Interviewer: The target is a bacterial HicA family addiction module toxin: MGRLAGFSYRQIIKILKTFGFVFHRQAAGSHEIWFNPESNSYTTIPNHSGDMPEGTLRAILKQGGIEPEDFLSRS

The starting antibody Fv is: VH: QVQLVQSGAEVKKPGASVKVSCKGSGYTLTGRRFHWVRQAPGQRLEWIGEIKPYRGKAKYNQKFKGRVTLTVDISASTAYMELSSLRSEDTAVYYCARLVIADDDRFKYIWGQGTLVTVSS VL: DVVMTQSPLSLPVTPGEPASISCRSSQSVLNGAGINVLNWYLQKPGQSPQLLIYGASRRASGVPDRFSGSGSGTDFTLKISRVEAEDVGVYYCMQFGQAPHTFGQGTKVEIK

This is the structural model for those sequences.
């Protein structure tokens, strides 16, 4: 099922902002640390052009404590 | 503009329960947490807990050991905090709060106006 | 629980002069990403608290440049470079690295 397929970096950060995440700092390579100062949750997001691989987005959401269904309800 | 409007002041006897409401406007309430904090007269702020509106998942300060229940009515854009088995030391102003990301991509908390709960015989 | 200790508890100031408030935590407030999960709030007389600083050093939306935060781990400082009359109230530090989230005692800033 490609439910998490077809999201770009820009679409992902727009949705994560609605959960309270903001950019915190640059990490290694293209990776960015995004932080939720409300919940002390954080996640690491690669800033690549094109669509984010589905497995990568799933890992971003898991690390950030975001259920896929909640993410998809905001897309 | 985001606003949180809380229910009015309450006077309760020891052993009773109180339910404070916090109605949001200006933004969708799904996916963001409501925080609850109280302040007894002359005391520091004290965290009660938080709740995510969707799925109703809550975290509580263990100090309250099952006396507090947080809920959300998504259709009414309203969060609730119910505190049971009230004691005189529960006399405080109770606040709800939510995080907002402003146009400058920085944070701002929006707080309700506070609800005074007085517990006395 | 993580204990937050502020000093001073009372800080009378003259408008135009600097002010400095210290906050210590009983445990480090650094999280797994190296972020200090430490906020500063101002509660003006008769008002709800408002966020000033998050992440120990980042100003919240709309907060003037005269407010700055610094420190890491267990020792933190809020500075006001030039105090204005509107800055009076009680300042709180707060950690949220561990539940329960805990606040300092507060520092009452008032005009002398």

Where do they meet?

Designer: The site spans the target's strands around V22, H24, F35 and Y42, its P37 to S39 loop, and helical residues including K17, D70 and R74. Structures and binding effects alike are computed from models, not measured. Binder residues are marked VH or VL and numbered sequentially along each chain; unmarked residues are the target's.

Interviewer: What does VH R55P do?

Designer: The arginine forms a salt bridge with D70, yet the mutant is predicted to bind about as well as the start. Proline makes no lasting contact, while VL Y54 meets P37 and VL F96 meets S39. The bridge seems dispensable, and the start remains our baseline.

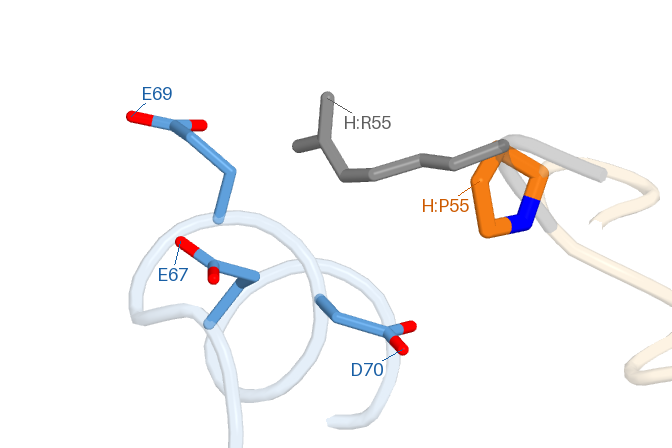
VH R55P near target E67, E69 and D70, with the old side chain gray, the new one orange and target residues blue. Throughout, dashed lines are the polar contacts of just the one model drawn; the discussion ignores those that don't recur across predictions.

Interviewer: And VL F96E?

Designer: That phenylalanine lies against F35, P37, E38 and N40. With glutamate, the Fv is predicted to bind worse. The new side chain's placement is uncertain, but trading a ring for a negative charge near E38 is plausibly costly.

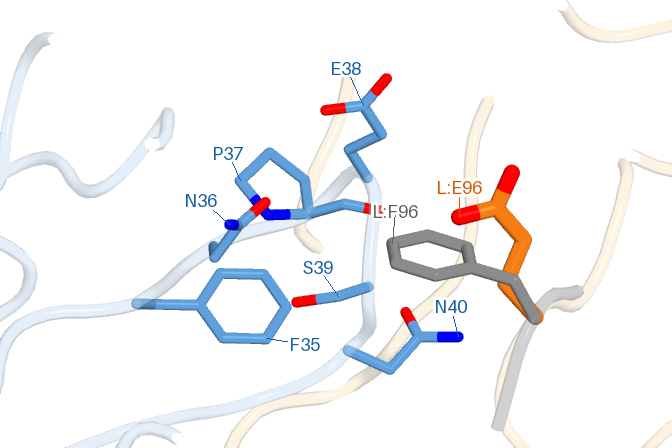
VL F96E beside target residues F35 to N40.

Interviewer: How about VL G32V?

Designer: Glycine only grazes Y42, and predicted binding hardly moves. Valine rests on Y42, but VL N31 loses that contact and VH R33 leaves S39, so the changes may cancel.

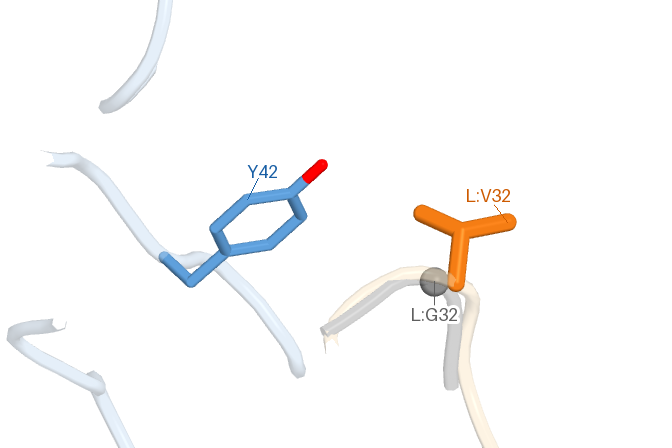
VL G32V beside target Y42.

Interviewer: What happens with VH T30I/VL N39I?

Designer: The threonine brushes R74, and the asparagine brushes P37. The pair is predicted to bind much like the baseline. VH I30 leans on R74 and hydrogen bonds to it through the backbone, while VL I39 has no stable partner. Their separate effects are unknown.

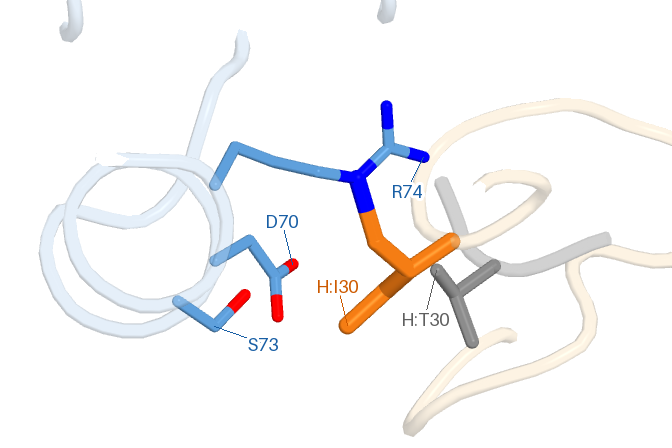
VH T30I near target D70, S73 and R74.

Interviewer: What about VH F107V?

Designer: This CDR-H3 ring sits on V22 and P37. The mutant is predicted to bind far better and becomes the baseline. Valine keeps both contacts, and VL Y54 now reaches P37. The smaller side chain may let both chains settle around this hydrophobic patch.

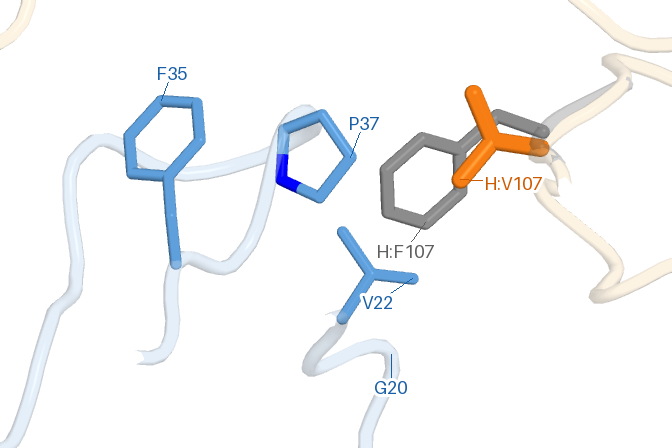
VH F107V with target G20, V22, F35 and P37.

Interviewer: How does VL N31D/F96N fare?

Designer: VL N31 hydrogen bonds to N40 and touches Y42, while VL F96 covers F35 and P37 through N40. This mutant is predicted to bind worse. The aspartate only skims F35 and N40, and VL A33 loses its backbone bond to R25. VL N96 makes hydrogen bonds with P37 and N40, which probably cannot replace the ring's packing, though either substitution could be responsible.

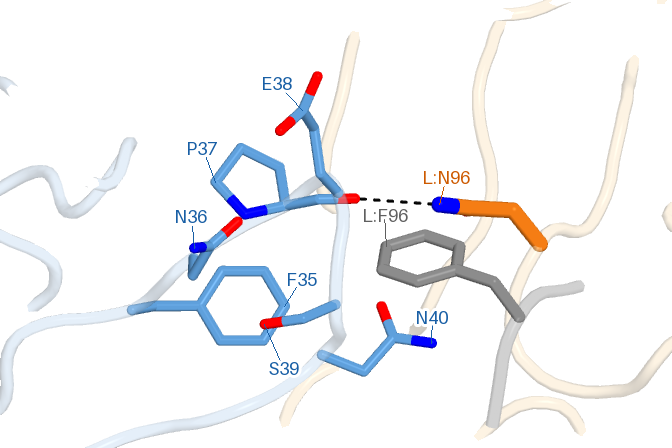
VL F96N beside target residues F35 to N40.

Interviewer: And VH R33L?

Designer: Arginine lies against E38 and forms a salt bridge with it. Predicted binding stays level. Leucine contacts E38 and S39, and both its backbone and that of VH L99 hydrogen bond to E38, perhaps making up for the lost bridge.

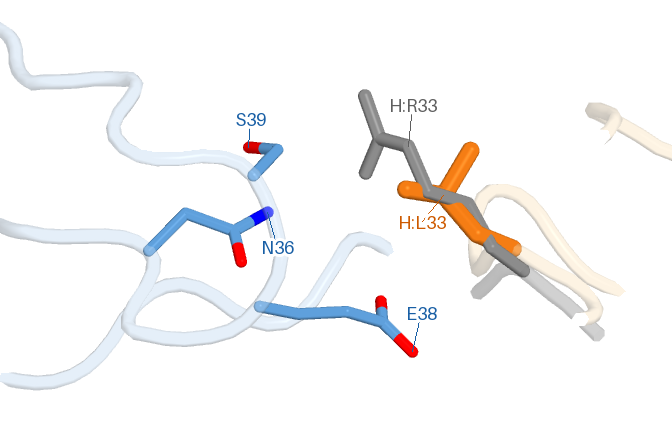
VH R33L with target N36, E38 and S39.

Interviewer: What does VL V37A change?

Designer: This CDR-L1 valine rests against N40. The alanine version is predicted to bind better, so it is carried forward. Alanine still touches N40, VL N31 now packs there too, and VL F96 leaves E38. Less bulk may give the loop a closer fit around N40.

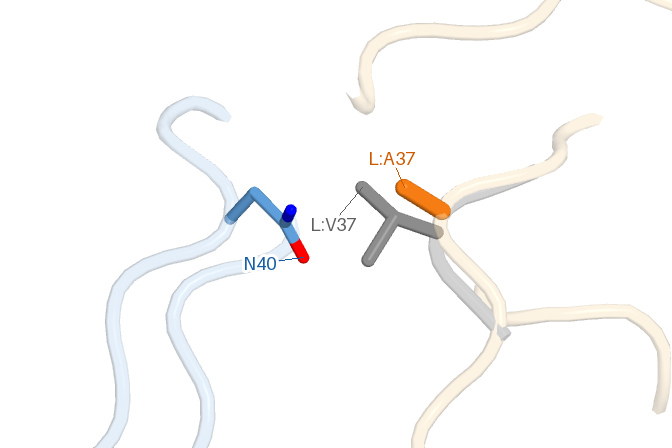
VL V37A beside target N40.

Interviewer: What does VH R33L do on this baseline?

Designer: The arginine still has its packing and salt bridge with E38, and again the prediction is essentially unchanged. Leucine stays against E38 and the same backbone bonds appear, suggesting that this glutamate can be held in either way.

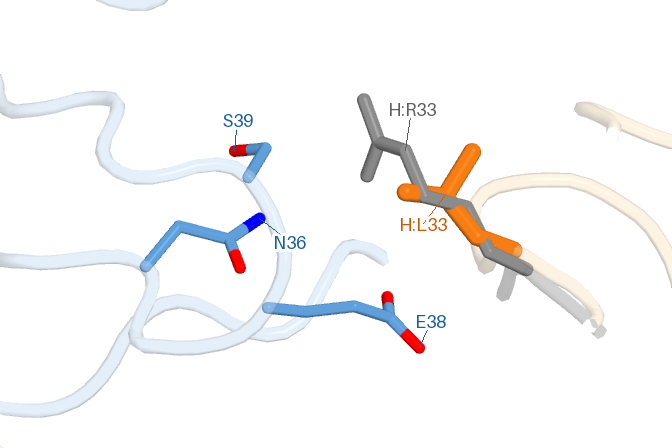
VH R33L near target N36, E38 and S39.

Interviewer: And VH R55K/VL G97S?

Designer: The arginine pairs with D70, and the glycine is at the edge of N40. The mutant is predicted to bind about equally well. Lysine preserves the bridge and serine remains peripheral, which probably explains the similarity.

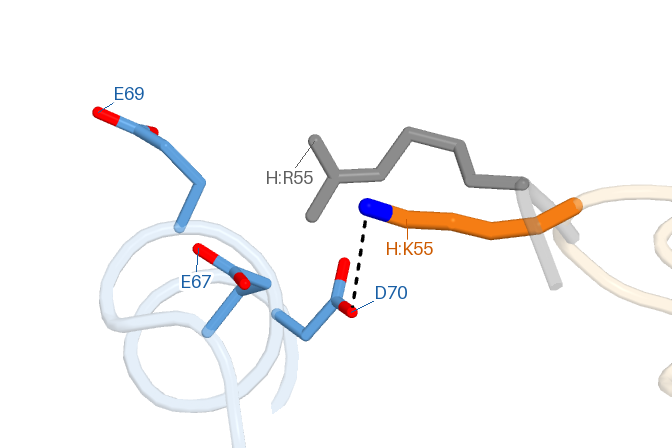
VH R55K near target E67, E69 and D70.

Interviewer: What about VH L99A?

Designer: This CDR-H3 leucine presses on P37 and E38. Shortened to alanine, it gives an Fv that is predicted to bind worse. Alanine touches E38 and bonds to it through the backbone, but no longer reaches P37, and VH R33 loses its packing and bridge with E38. Leucine likely helps seat this target loop.

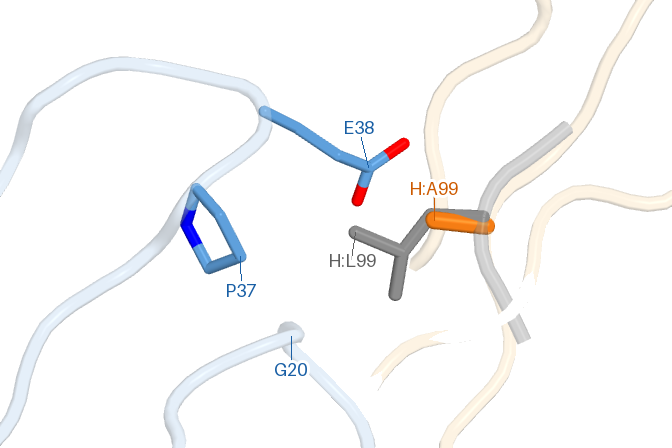
VH L99A with target G20, P37 and E38.

Interviewer: How does VL G32D/I35L compare?

Designer: Glycine lightly touches Y42, and isoleucine lies across H24 and F35. The combination is predicted to bind worse. Aspartate stays marginal, while leucine keeps both contacts and adds Y42. VL N31 stops packing against N40, but that also happens in neutral mutants, so the contacts leave the decline unexplained.

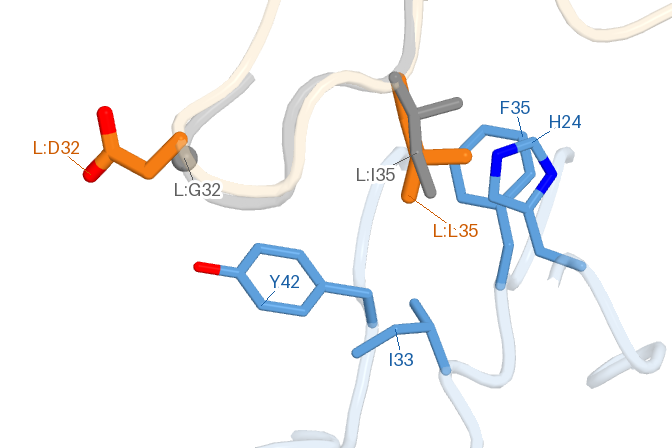
VL G32D/I35L with target H24, I33, F35 and Y42.

Interviewer: And VH Y54E?

Designer: The tyrosine has no consistent partner on the target, and replacing it makes no clear predicted difference. Glutamate forms a salt bridge with R74, perhaps repaying only the cost of taking the charges out of water.

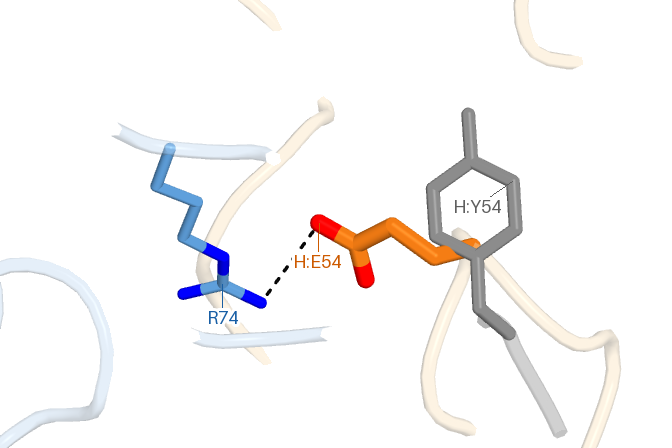
VH Y54E beside target R74.

Interviewer: What comes of VH Y109F?

Designer: Tyrosine just reaches P37 and E38. The mutant is predicted to bind on a par with the baseline. Phenylalanine settles against E38, apparently too modest a change to matter.

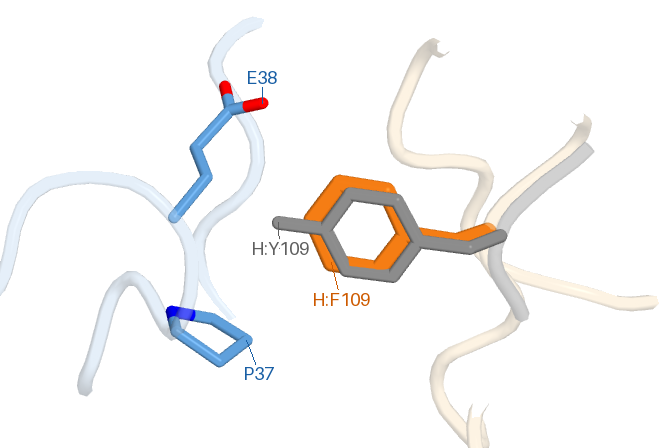
VH Y109F with target P37 and E38.

Interviewer: How about VL I35L/Y54W?

Designer: The isoleucine contacts H24 and F35, and the framework tyrosine covers V22 and P37. This Fv is predicted to bind far worse. Those contacts all survive, and tryptophan adds F35. The larger ring may crowd the patch, but VL I35L appears in both this and another poorer mutant, so the blame cannot be assigned.

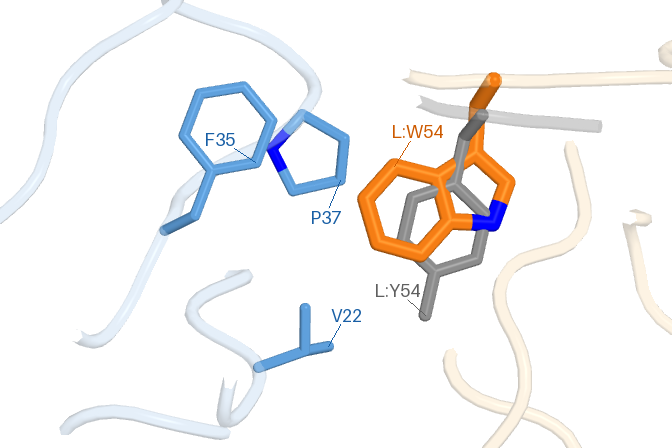
VL Y54W with target V22, F35 and P37.

Interviewer: What happens with VH P53I/Y54E?

Designer: Neither original CDR-H2 residue keeps hold of the target. The mutant is predicted to bind better and becomes the baseline. Glutamate bridges to R74 despite the nearby negative D70, while isoleucine makes no lasting contact. The VH G31 backbone gains hydrogen bonds to T18 and R74, and VH R32 meets F19. Since VH Y54E alone is neutral, replacing proline may reposition the neighboring loops, alone or together with the glutamate.

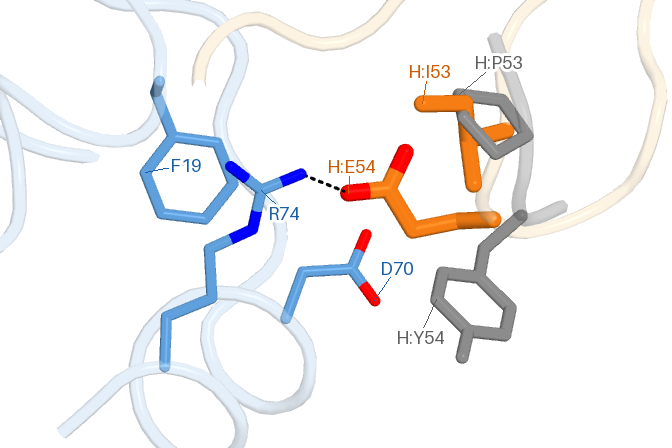
VH P53I/Y54E near target F19, D70 and R74.

Interviewer: And VL G32I?

Designer: Glycine makes only glancing contact with Y42, and predicted binding is much the same with isoleucine. It too only skims Y42, while VL N31 slips off that ring. Extra bulk here seems to offer little.

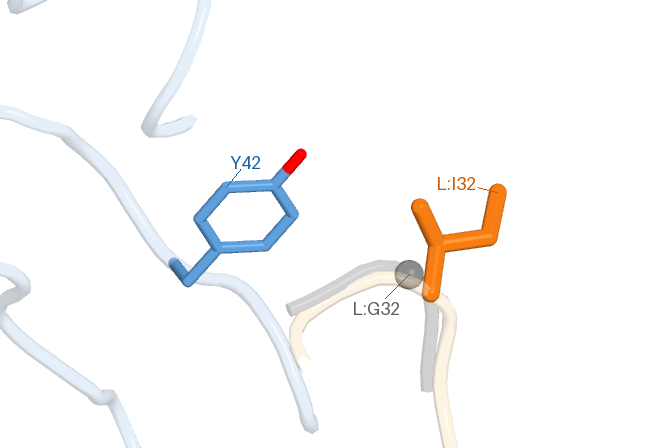
VL G32I beside target Y42.

Interviewer: Which design ranks highest overall?

Designer: The one carrying VH P53I/Y54E/F107V and VL V37A. It is predicted to bind far better than the start, with a confidently modelled interface. Its sequence is: VH: QVQLVQSGAEVKKPGASVKVSCKGSGYTLTGRRFHWVRQAPGQRLEWIGEIKIERGKAKYNQKFKGRVTLTVDISASTAYMELSSLRSEDTAVYYCARLVIADDDRVKYIWGQGTLVTVSS VL: DVVMTQSPLSLPVTPGEPASISCRSSQSVLNGAGINALNWYLQKPGQSPQLLIYGASRRASGVPDRFSGSGSGTDFTLKISRVEAEDVGVYYCMQFGQAPHTFGQGTKVEIK

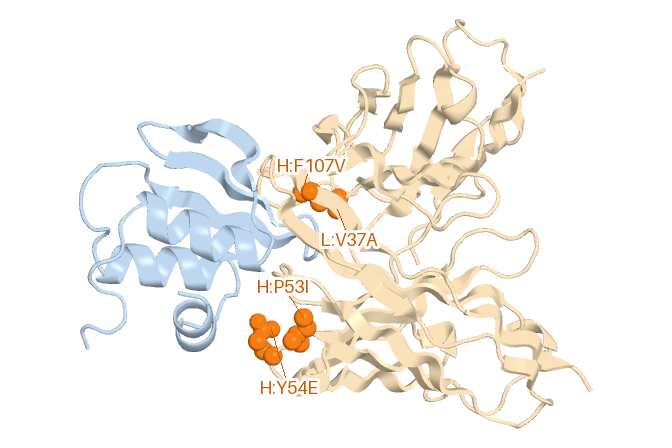
The final complex, with the target pale blue, the binder pale orange and side chains that differ from the start as orange spheres.

Interviewer: What does this target want from a binder?

Designer: The predictions favor snug hydrophobic cover over V22, F35 and P37: valine at VH 107, leucine at VH 99 and phenylalanine at VL 96, alongside VL I35 and VL Y54. Near N40, they favor a small alanine at VL 37, with VL N31 supplying a hydrogen bond. On the helical side, they prefer VH I53 together with VH E54.

Polar contacts surround this core in the model. VH R33 and VH H35 hold E38, VH R32 and VH R55 face E67 and D70, VH D105 pairs with K17, and VL R58 bonds to H24. Of these, only VH 33 and VH 55 are varied, and both tolerate losing their charge.

The predictions argue against glutamate at VL 96, alanine at VH 99, and the VL combinations N31D/F96N, G32D/I35L and especially I35L/Y54W. Fit around the central patch appears to count for more than an extra contact at the rim.